The starting design is a 114-residue nanobody directed at a dUTPase, of which the sequence shown may be a single domain. All structures and outcomes here are computed, and none has experimental support.

Target: MISKDIDLIKEMLQMQAKLDEAIMKEYGLEEIEEEKLNMAILDEIGELTHELKANWCWWKKTQAPVDDAKVLEELVDVWHFILSYTNKFNDGVSMFDTGVVYFNQDYEFYSSKMNFDKTAFTNMLSMLIESWFDRLAVLTVITEHLGFTIEQVYSAYCDKNKVNYQRLESGY

Starting nanobody: DVQLQESGGGLVQAGGSLRLSCAASGSILSFYRLGWWRQAPGKEREFVARIDFRGIIILADSVKGRFTISIDSAENTLALQMNRLKPEDTAVYYCFATRGREYWGQGTQVTVSS

Predicted starting complex, target first:
Amino acid sequence: MISKDIDLIKEMLQMQAKLDEAIMKEYGLEEIEEEKLNMAILDEIGELTHELKANWCWWKKTQAPVDDAKVLEELVDVWHFILSYTNKFNDGVSMFDTGVVYFNQDYEFYSSKMNFDKTAFTNMLSMLIESWFDRLAVLTVITEHLGFTIEQVYSAYCDKNKVNYQRLESGY
Amino acid sequence: DVQLQESGGGLVQAGGSLRLSCAASGSILSFYRLGWWRQAPGKEREFVARIDFRGIIILADSVKGRFTISIDSAENTLALQMNRLKPEDTAVYYCFATRGREYWGQGTQVTVSS
């Protein structure tokens, strides 16, 4: 994975950490339970797979084609929660101190597996809720498999992050 | 608190073999990732090998085909079998384990004479 993409992921981790702090302050939360965060991730995975329905739903003959803009929107929601999980449970940006080597190893391994194993995509989706994994490398492979670059995710994430701050400031 | 202790280091001639072991104070199967790193004098610590809880193994390119990593659950140890050793393999070898936090051993010296 190129160095620029890793820098963009680090920036999103930092942005997410600030947003999560603001949300927790607004709602008076001291911590977020891991199980609730995993449920949020699972829910967003479901919304993502729903937007891919034309690719897998064999029992409907008439379906709209996959809408890439909607897929990216749901994918960014998955990124939002995985970044939050990484900050809270996997040392955030600090995981890249020795973990850049591990991130790149996982990325290369799962990128190769995605190319040669027909079951890899669904297996990797399930890995996003397993608490003992480096979910960012797996999510990066999923992102590229769906045809998006890290730059596209970063741009959409920044737009979504701005909206989330606007909602927080105007939340009545 | 987890303590990791390496053993099996020493002096060996080029082409020879050594087997390193890493003992953990708790169950070694409680970690989702275990590995070996090494540090030669005046160099940064570098990755050697890792194994995860599913049994997926990754080796540095410089040691592929020569080194093997394994878990012995009965002995509660992580092992590194090092074959066809080269002078370039001379380093202090560190056991590494993680289950969220990172744990490191104190290191064991491996010296390969030409």
């Amino acid at each position: 994975m190129i160095s620029k993409d890793i820098d963009l992921i680090k920036e999103m981790l930092q942005m997410q950490a600030k947003l999560d702090e603001a949300i927790m302050k607004e709602y008076g939360l001291e911590e977020i339970e891991e199980e609730k965060l995993n449920m949020a991730i699972l829910d967003e995975i479901g919304e993502l797979t729903h937007e891919l329905k034309a690719n897998w739903c064999w029992w409907k003959k008439t379906q709209a084609p996959v809408d890439d803009a909607k897929v990216l929107e749901e994918l960014v929601d998955v990124w939002h929660f995985i970044l939050s999980y990484t900050n809270k449970f996997n040392d955030g940006v600090s995981m890249f101190d020795t973990g850049v080597v591990y991130f790149n190893q996982d990325y290369e391994f799962y990128s190769s597996k995605m190319n040669f194993d027909k079951t890899a995509f669904t297996n990797m989706l399930s890995m996003l809720i397993e608490s003992w994994f480096d979910r960012l490398a797996v999510l990066t492979v999923i992102t590229e498999h769906l045809g998006f670059t890290i730059e596209q995710v970063y741009s959409a994430y920044c737009d979504k992050n701005k909206v989330n701050y606007q909602r927080l400031e105007s939340g009545y | 608190d987890v303590q990791l202790q390496e053993s099996g280091g020493g002096l060996v001639q080029a082409g020879g073999s050594l087997r390193l072991s890493c003992a953990a104070s708790g169950s070694i199967l409680s970690f989702y990732r275990l590995g070996w790193w090494r540090q030669a004098p005046g160099k940064e610590r570098e990755f050697v090998a890792r194994i995860d809880f599913r049994g997926i193994i990754i080796l540095a390119d410089s040691v592929k085909g020569r080194f093997t990593i394994s878990i012995d659950s009965a002995e509660n140890t992580l092992a590194l079998q090092m074959n066809r050793l080269k002078p370039e393999d001379t380093a202090v070898y560190y056991c590494f384990a993680t289950r969220g936090r990172e744990y490191w051993g104190q290191g064991t010296q491996v010296t390969v004479s030409s």

Numbering runs sequentially along each chain and follows no antibody scheme.

The nanobody lies against a helix of the target. Its framework residues Trp37, Phe47 and Trp104, with Phe96 of CDR3, cover the target's Thr98, Val101, Tyr102 and Gln105, and its Glu102 hydrogen-bonds to that threonine. The binder's Arg33 and Arg50 rest on Tyr102 and form salt bridges with the target's Asp106. Its Ile58 and Ile56 meet Gln105 and Phe109, respectively, and its Arg54 hydrogen-bonds to Tyr110. The binder's Tyr32, Phe53 and Arg54 also reach a target loop carrying Trp132 and Phe133.

Each step modifies the incumbent, the best design so far.

## Step 1: Position 58

The p.Ile58Arg variant is predicted to bind less tightly than the incumbent. In CDR2, Ile58 lies against the target's Gln105, whereas the arginine variant has no reliable placement. A long, charged side chain may suit this spot less well than a compact hydrocarbon.

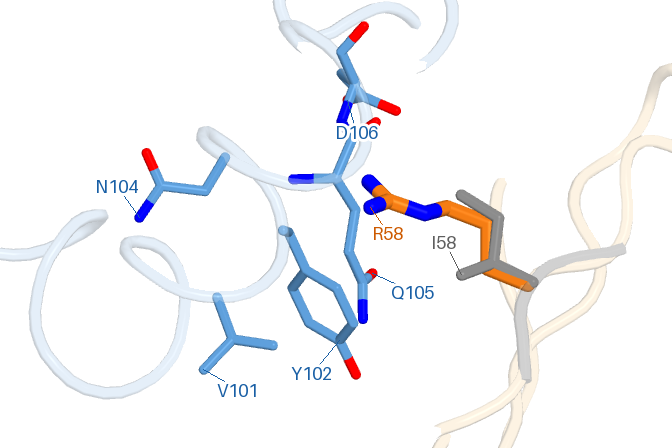
p.Ile58Arg laid onto the earlier pose near the target's Gln105, with the old side chain gray, the new one orange and target residues blue. In every panel, a dashed line is a polar contact in that particular model; the discussion ignores those that don't recur across predictions.

## Step 2: Position 33

Per the model, p.Arg33Met probably impairs recognition of the target. Methionine preserves the flexibility of this CDR1 arginine and could still cover the target's Tyr102, but it cannot form the salt bridge with Asp106. The pose becomes uncertain, suggesting that the starting interface depends on that charge.

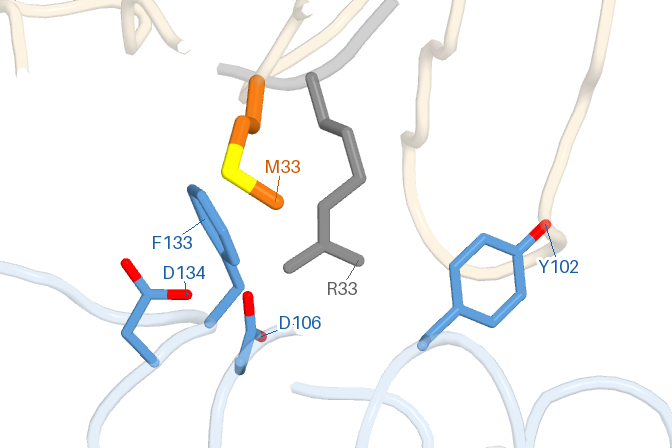
p.Arg33Met beside the target's Tyr102 and Asp106.

## Step 3: CDR1 and position 54

On this prediction, p.Tyr32His, p.Arg33Asp and p.Arg54Lys together would weaken binding. The original residues engage the target's Trp132, Asp106 and Tyr110, respectively, and the variant finds no dependable fit. Placing an aspartate near Asp106 could turn attraction into repulsion, although no substitution is tested alone.

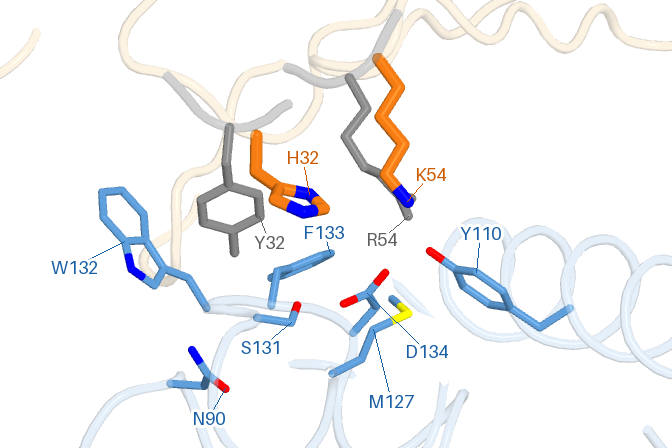
p.Tyr32His and p.Arg54Lys with the target's Tyr110, Trp132 and Phe133.

## Step 4: Positions 32, 33, 50 and 53

The computed outcome of p.Tyr32Asn, p.Arg33Thr, p.Arg50Ile and p.Phe53Leu is negative for binding. The set removes the arginines paired with the target's Asp106 and the rings that lie against Trp132. Either loss could explain why the model cannot settle on a pose.

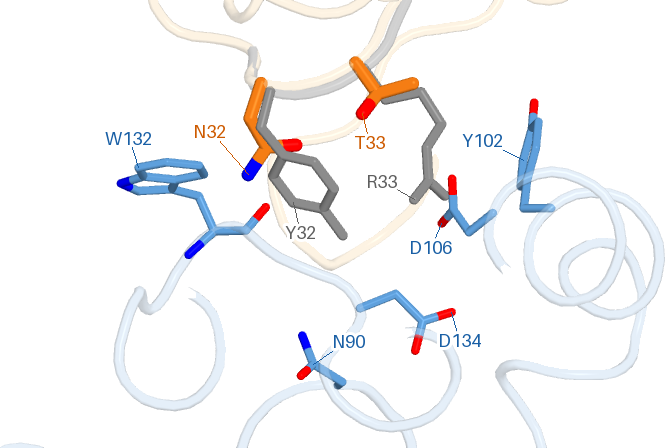
p.Tyr32Asn and p.Arg33Thr laid onto the earlier pose near the target's Tyr102, Asp106 and Trp132.

## Step 5: Positions 32, 33, 54 and 58

With p.Tyr32Thr, p.Arg33Ile, p.Arg54Phe and p.Ile58Leu, predicted affinity sinks below the incumbent's. Nonpolar side chains cannot reproduce the arginines' bonds to the target's Asp106 and Tyr110, and threonine offers Trp132 less surface than tyrosine. The docking is again unresolved, so these explanations remain inferences.

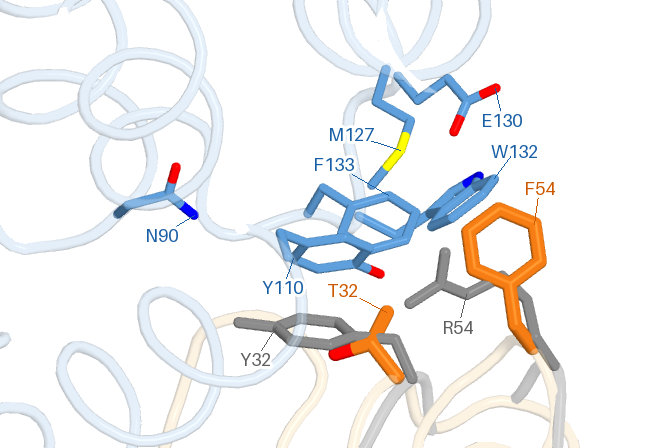
p.Arg54Phe and p.Tyr32Thr laid onto the earlier pose near the target's Tyr110, Trp132 and Phe133.

## Step 6: Position 100

The p.Gly100Arg variant is predicted to bind far more tightly than the incumbent. The CDR3 glycine only grazes the target's Asp91. Arginine reaches Glu34 to form a salt bridge, while its backbone hydrogen-bonds to those of the target's Asp91 and Gly92. Nearby, the binder's Glu102 gains packing and a hydrogen bond with the target's Tyr102. The substitution appears to anchor CDR3, and it is carried forward.

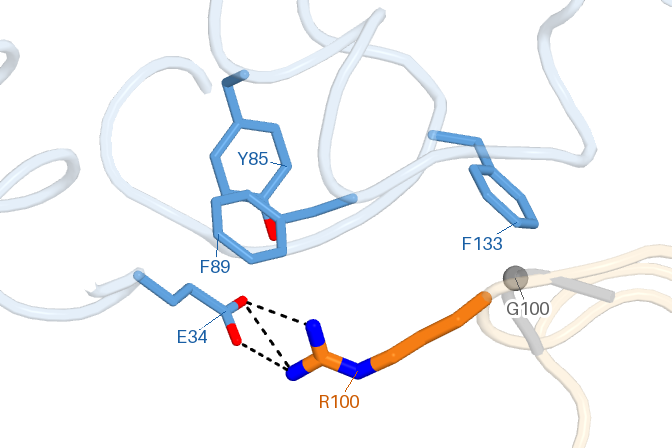
p.Gly100Arg with the target's Glu34 and Phe89.

## Step 7: CDR2 and CDR3

Per the model, p.Arg50Lys, p.Phe53Leu, p.Phe96Trp and p.Arg99Lys probably impair recognition severely. In the incumbent, Arg50 bonds to the target's Gln105 and Asp106 and Phe96 rests on Tyr102, while Phe53 and Arg99 lack persistent contacts. No credible pose survives. Lysine may miss arginine's hydrogen-bond geometry, or tryptophan may crowd Tyr102.

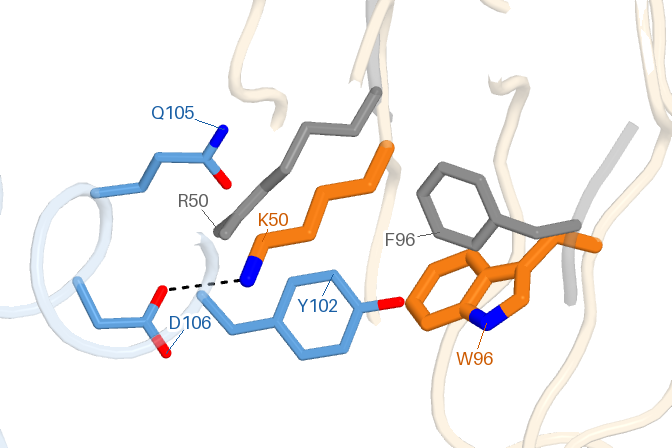
p.Arg50Lys and p.Phe96Trp with the target's Tyr102, Gln105 and Asp106.

## Step 8: Positions 33, 56 and 101

On this prediction, p.Arg33Val, p.Ile56Tyr and p.Arg101Gln would make binding much weaker. The incumbent's Arg33 lies against the target's Tyr102 and Phe133, Ile56 meets Phe109, and Arg101 brushes Asp91 and Gly92. Valine may be too short or tyrosine too bulky, but the variant's placement is too uncertain to tell.

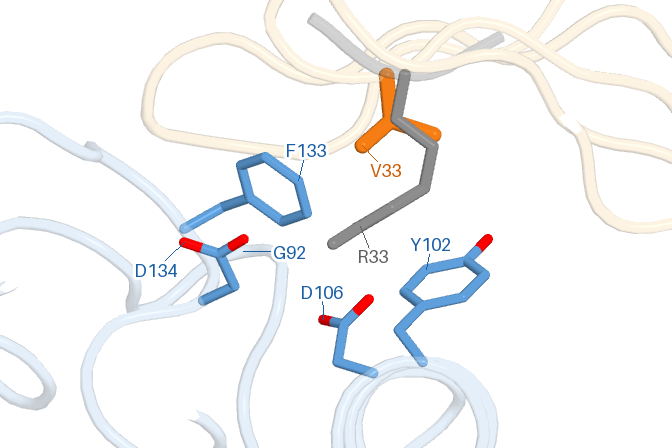
p.Arg33Val among the target's Tyr102, Asp106 and Phe133.

## Step 9: Positions 28, 56 and 98

The computed outcome of p.Ile28Val, p.Ile56Pro and p.Thr98Val is positive for binding. Position 28 stays off the interface, and proline keeps the contact with the target's Phe109. The binder's Thr98, which only skims the target's Gly92, becomes a valine nestled against Val93 and Phe133. Exchanging a hydroxyl for a methyl plausibly suits this nonpolar patch, though the effect is not isolated.

All three are carried forward, even though the binder's Arg50 stops packing against Gln105 and its Asp52 comes close to the similarly charged Asp106 of the target.

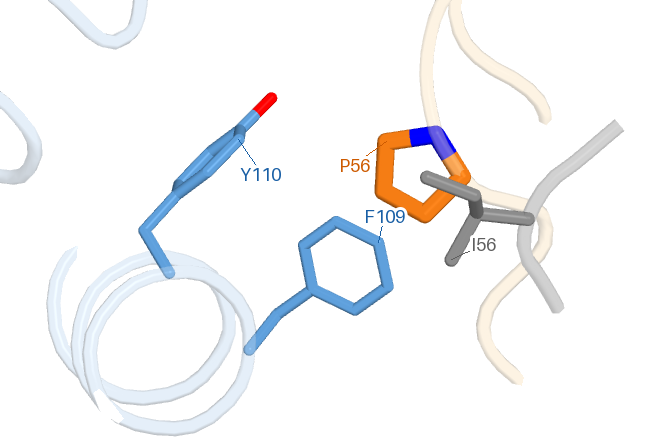
p.Ile56Pro beside the target's Phe109 and Tyr110.

## Step 10: Position 58 and CDR3

With p.Ile58Thr, p.Val98Ile, p.Arg100Phe and p.Arg101Asn, predicted affinity falls far below the incumbent's. Thr58 still meets the target's Gln105, Ile98 keeps Val93 but trades Phe133 for Tyr102, and position 101 remains marginal. Phe100 loses both the salt bridge with the target's Glu34 and the packing on Phe89, merely brushing Asp91. That lost anchor is the likeliest cause.

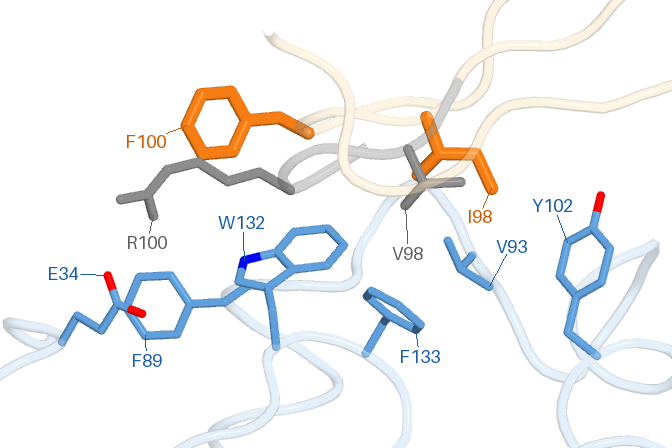
p.Arg100Phe and p.Val98Ile with the target's Glu34, Phe89, Val93 and Phe133.

## Step 11: Positions 96, 98, 99 and 100

The variant bearing p.Phe96Tyr, p.Val98Tyr, p.Arg99Ser and p.Arg100Lys is predicted to bind less tightly than the incumbent. Tyr96 stays on the target's Tyr102, and Ser99 remains unengaged. Tyr98 leaves the target's Val93 and hydrogen-bonds to the backbone of Asn90. The pose shifts, the binder's Glu102 loses Tyr102, and Lys100 makes no salt bridge with Glu34. Positive charge alone seems insufficient at position 100, although the bulky Tyr98 may contribute to the displacement.

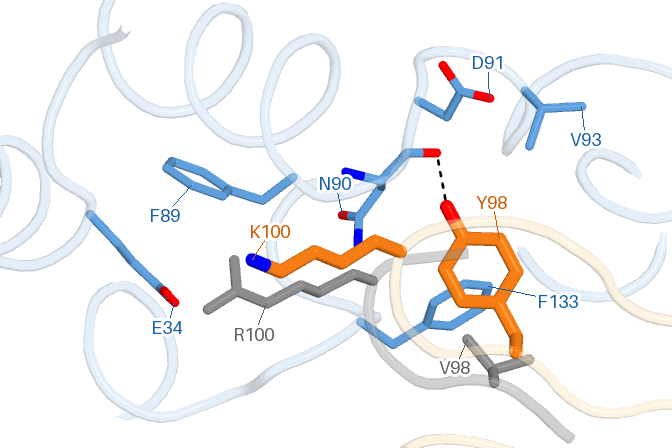
p.Val98Tyr and p.Arg100Lys with the target's Glu34, Asn90 and Val93.

## Step 12: Position 33 and CDR3

Per the model, p.Arg33Lys, p.Phe96Leu, p.Arg99Lys and p.Arg101Tyr probably impair recognition. Locally they look acceptable: Lys33 keeps the salt bridge with the target's Asp106 and adds Asp134, Leu96 still meets Tyr102, Lys99 grazes the surface, and Tyr101 rests on Asp91. However, the binder's Val98 loses the target's Val93, and its Glu102 loses Tyr102. This loosening of CDR3 may outweigh the gains, which include new contacts for Arg50.

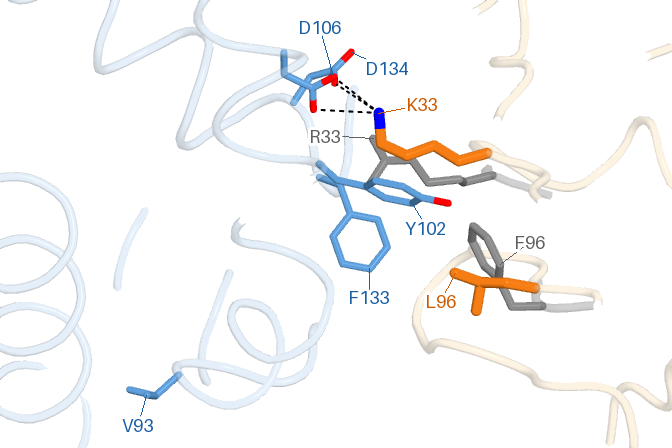
p.Arg33Lys and p.Phe96Leu with the target's Tyr102, Asp106 and Asp134.

## Step 13: Position 33

On this prediction, p.Arg33Met would weaken binding. Unlike in step 2, the variant keeps a defined pose, with methionine against the target's Tyr102. The salt bridge with Asp106 disappears without compensation, which probably accounts for the decline.

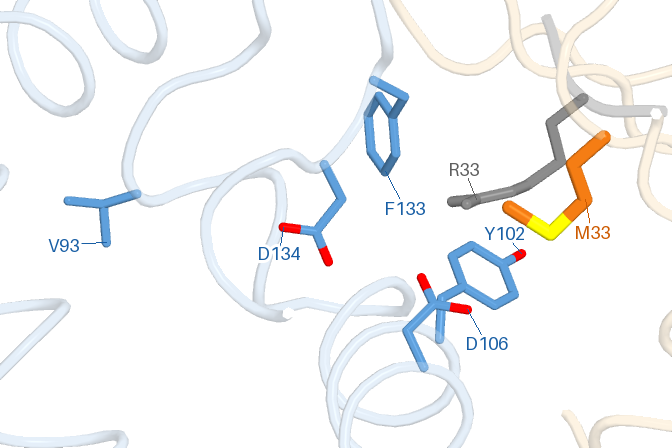
p.Arg33Met with the target's Tyr102, Asp106 and Phe133.

## Step 14: Position 52

The computed outcome of p.Asp52Arg is strongly negative for binding. In CDR2, Asp52 sits near the target's acidic Asp106 and Asp134. Arginine replaces that apparent repulsion with a salt bridge to Asp134 and packing on Trp132. These favorable-looking contacts do not explain the result.

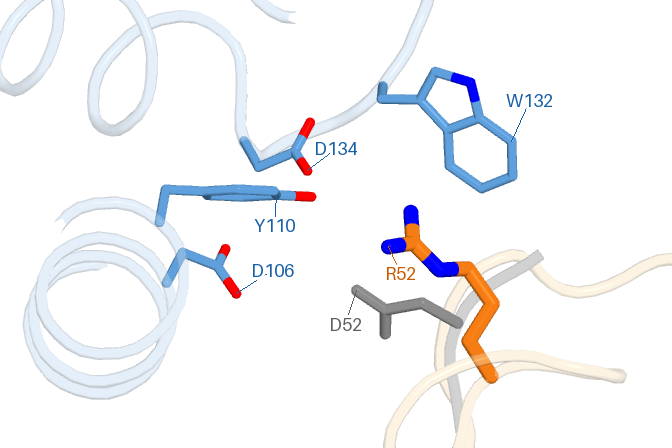
p.Asp52Arg with the target's Asp106, Trp132 and Asp134.

## Step 15: Positions 33, 53, 56 and 99

With p.Arg33Met, p.Phe53Asn, p.Pro56Ile and p.Arg99Asp, predicted affinity rises above the incumbent's. Met33 gives up the salt bridge with the target's Asp106 but spans Tyr102 and Phe133. Asn53 withdraws from Trp132, Asp99 lightly touches it, and the restored Ile56 keeps Phe109.

Elsewhere, the binder's Arg54 bonds to the target's Tyr110 and Asp134, Arg100 packs on Trp132, and Asp52 is no longer close to Asp106. Since methionine alone is unfavorable in steps 2 and 13, the gain appears to depend on the accompanying substitutions. All four are carried forward.

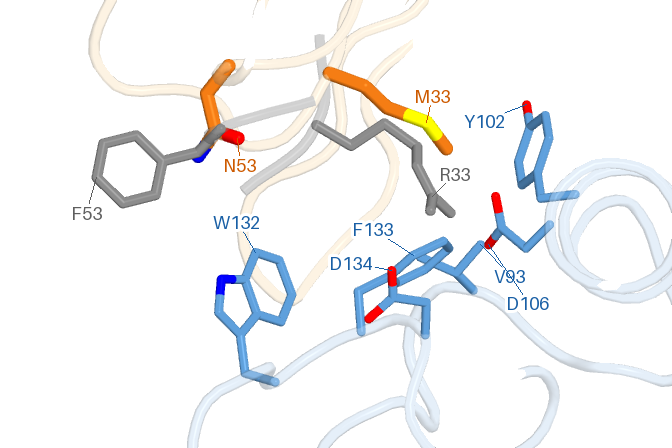
p.Arg33Met and p.Phe53Asn with the target's Tyr102, Trp132 and Phe133.

## What the predictions favor

The step 15 variant is the best overall, with a confidently modelled interface and far better predicted binding than the start. It differs from the start by p.Ile28Val, p.Arg33Met, p.Phe53Asn, p.Thr98Val, p.Arg99Asp and p.Gly100Arg.

Final nanobody: DVQLQESGGGLVQAGGSLRLSCAASGSVLSFYMLGWWRQAPGKEREFVARIDNRGIIILADSVKGRFTISIDSAENTLALQMNRLKPEDTAVYYCFAVDRREYWGQGTQVTVSS

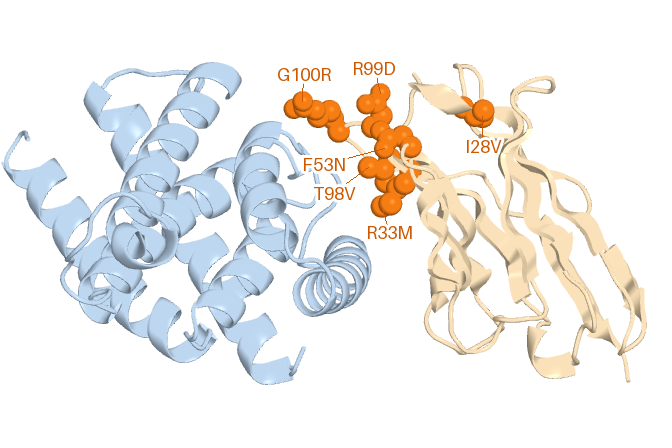
The final complex, with the target pale blue, the binder pale orange and side chains that differ from the start as orange spheres.

The predictions favor an aromatic core, the binder's Trp37, Phe47, Phe96 and Trp104, over the target helix around Tyr102, with the binder's Glu102 supplying hydrogen bonds. They also favor arginines facing the surrounding acids. Arg100, paired with the target's Glu34, is the only substitution shown to help on its own. In the final model, Arg50 pairs with the target's Asp106, Arg54 with Asp134, and the framework's Arg45 with Asp97.

Compact nonpolar side chains appear to suit binder positions 56, 58 and 98, facing the target's Phe109, Gln105 and Val93, while the binder's Tyr32 covers Trp132 and Phe133. Position 33 prefers arginine to methionine in isolation, yet accepts methionine in the final combination.

The predictions discourage arginine at binder positions 52 and 58, and combinations that replace Arg50 or Arg100, even with lysine. They also discourage gaining a local salt bridge at the cost of CDR3's hold on the target's Val93 and Tyr102.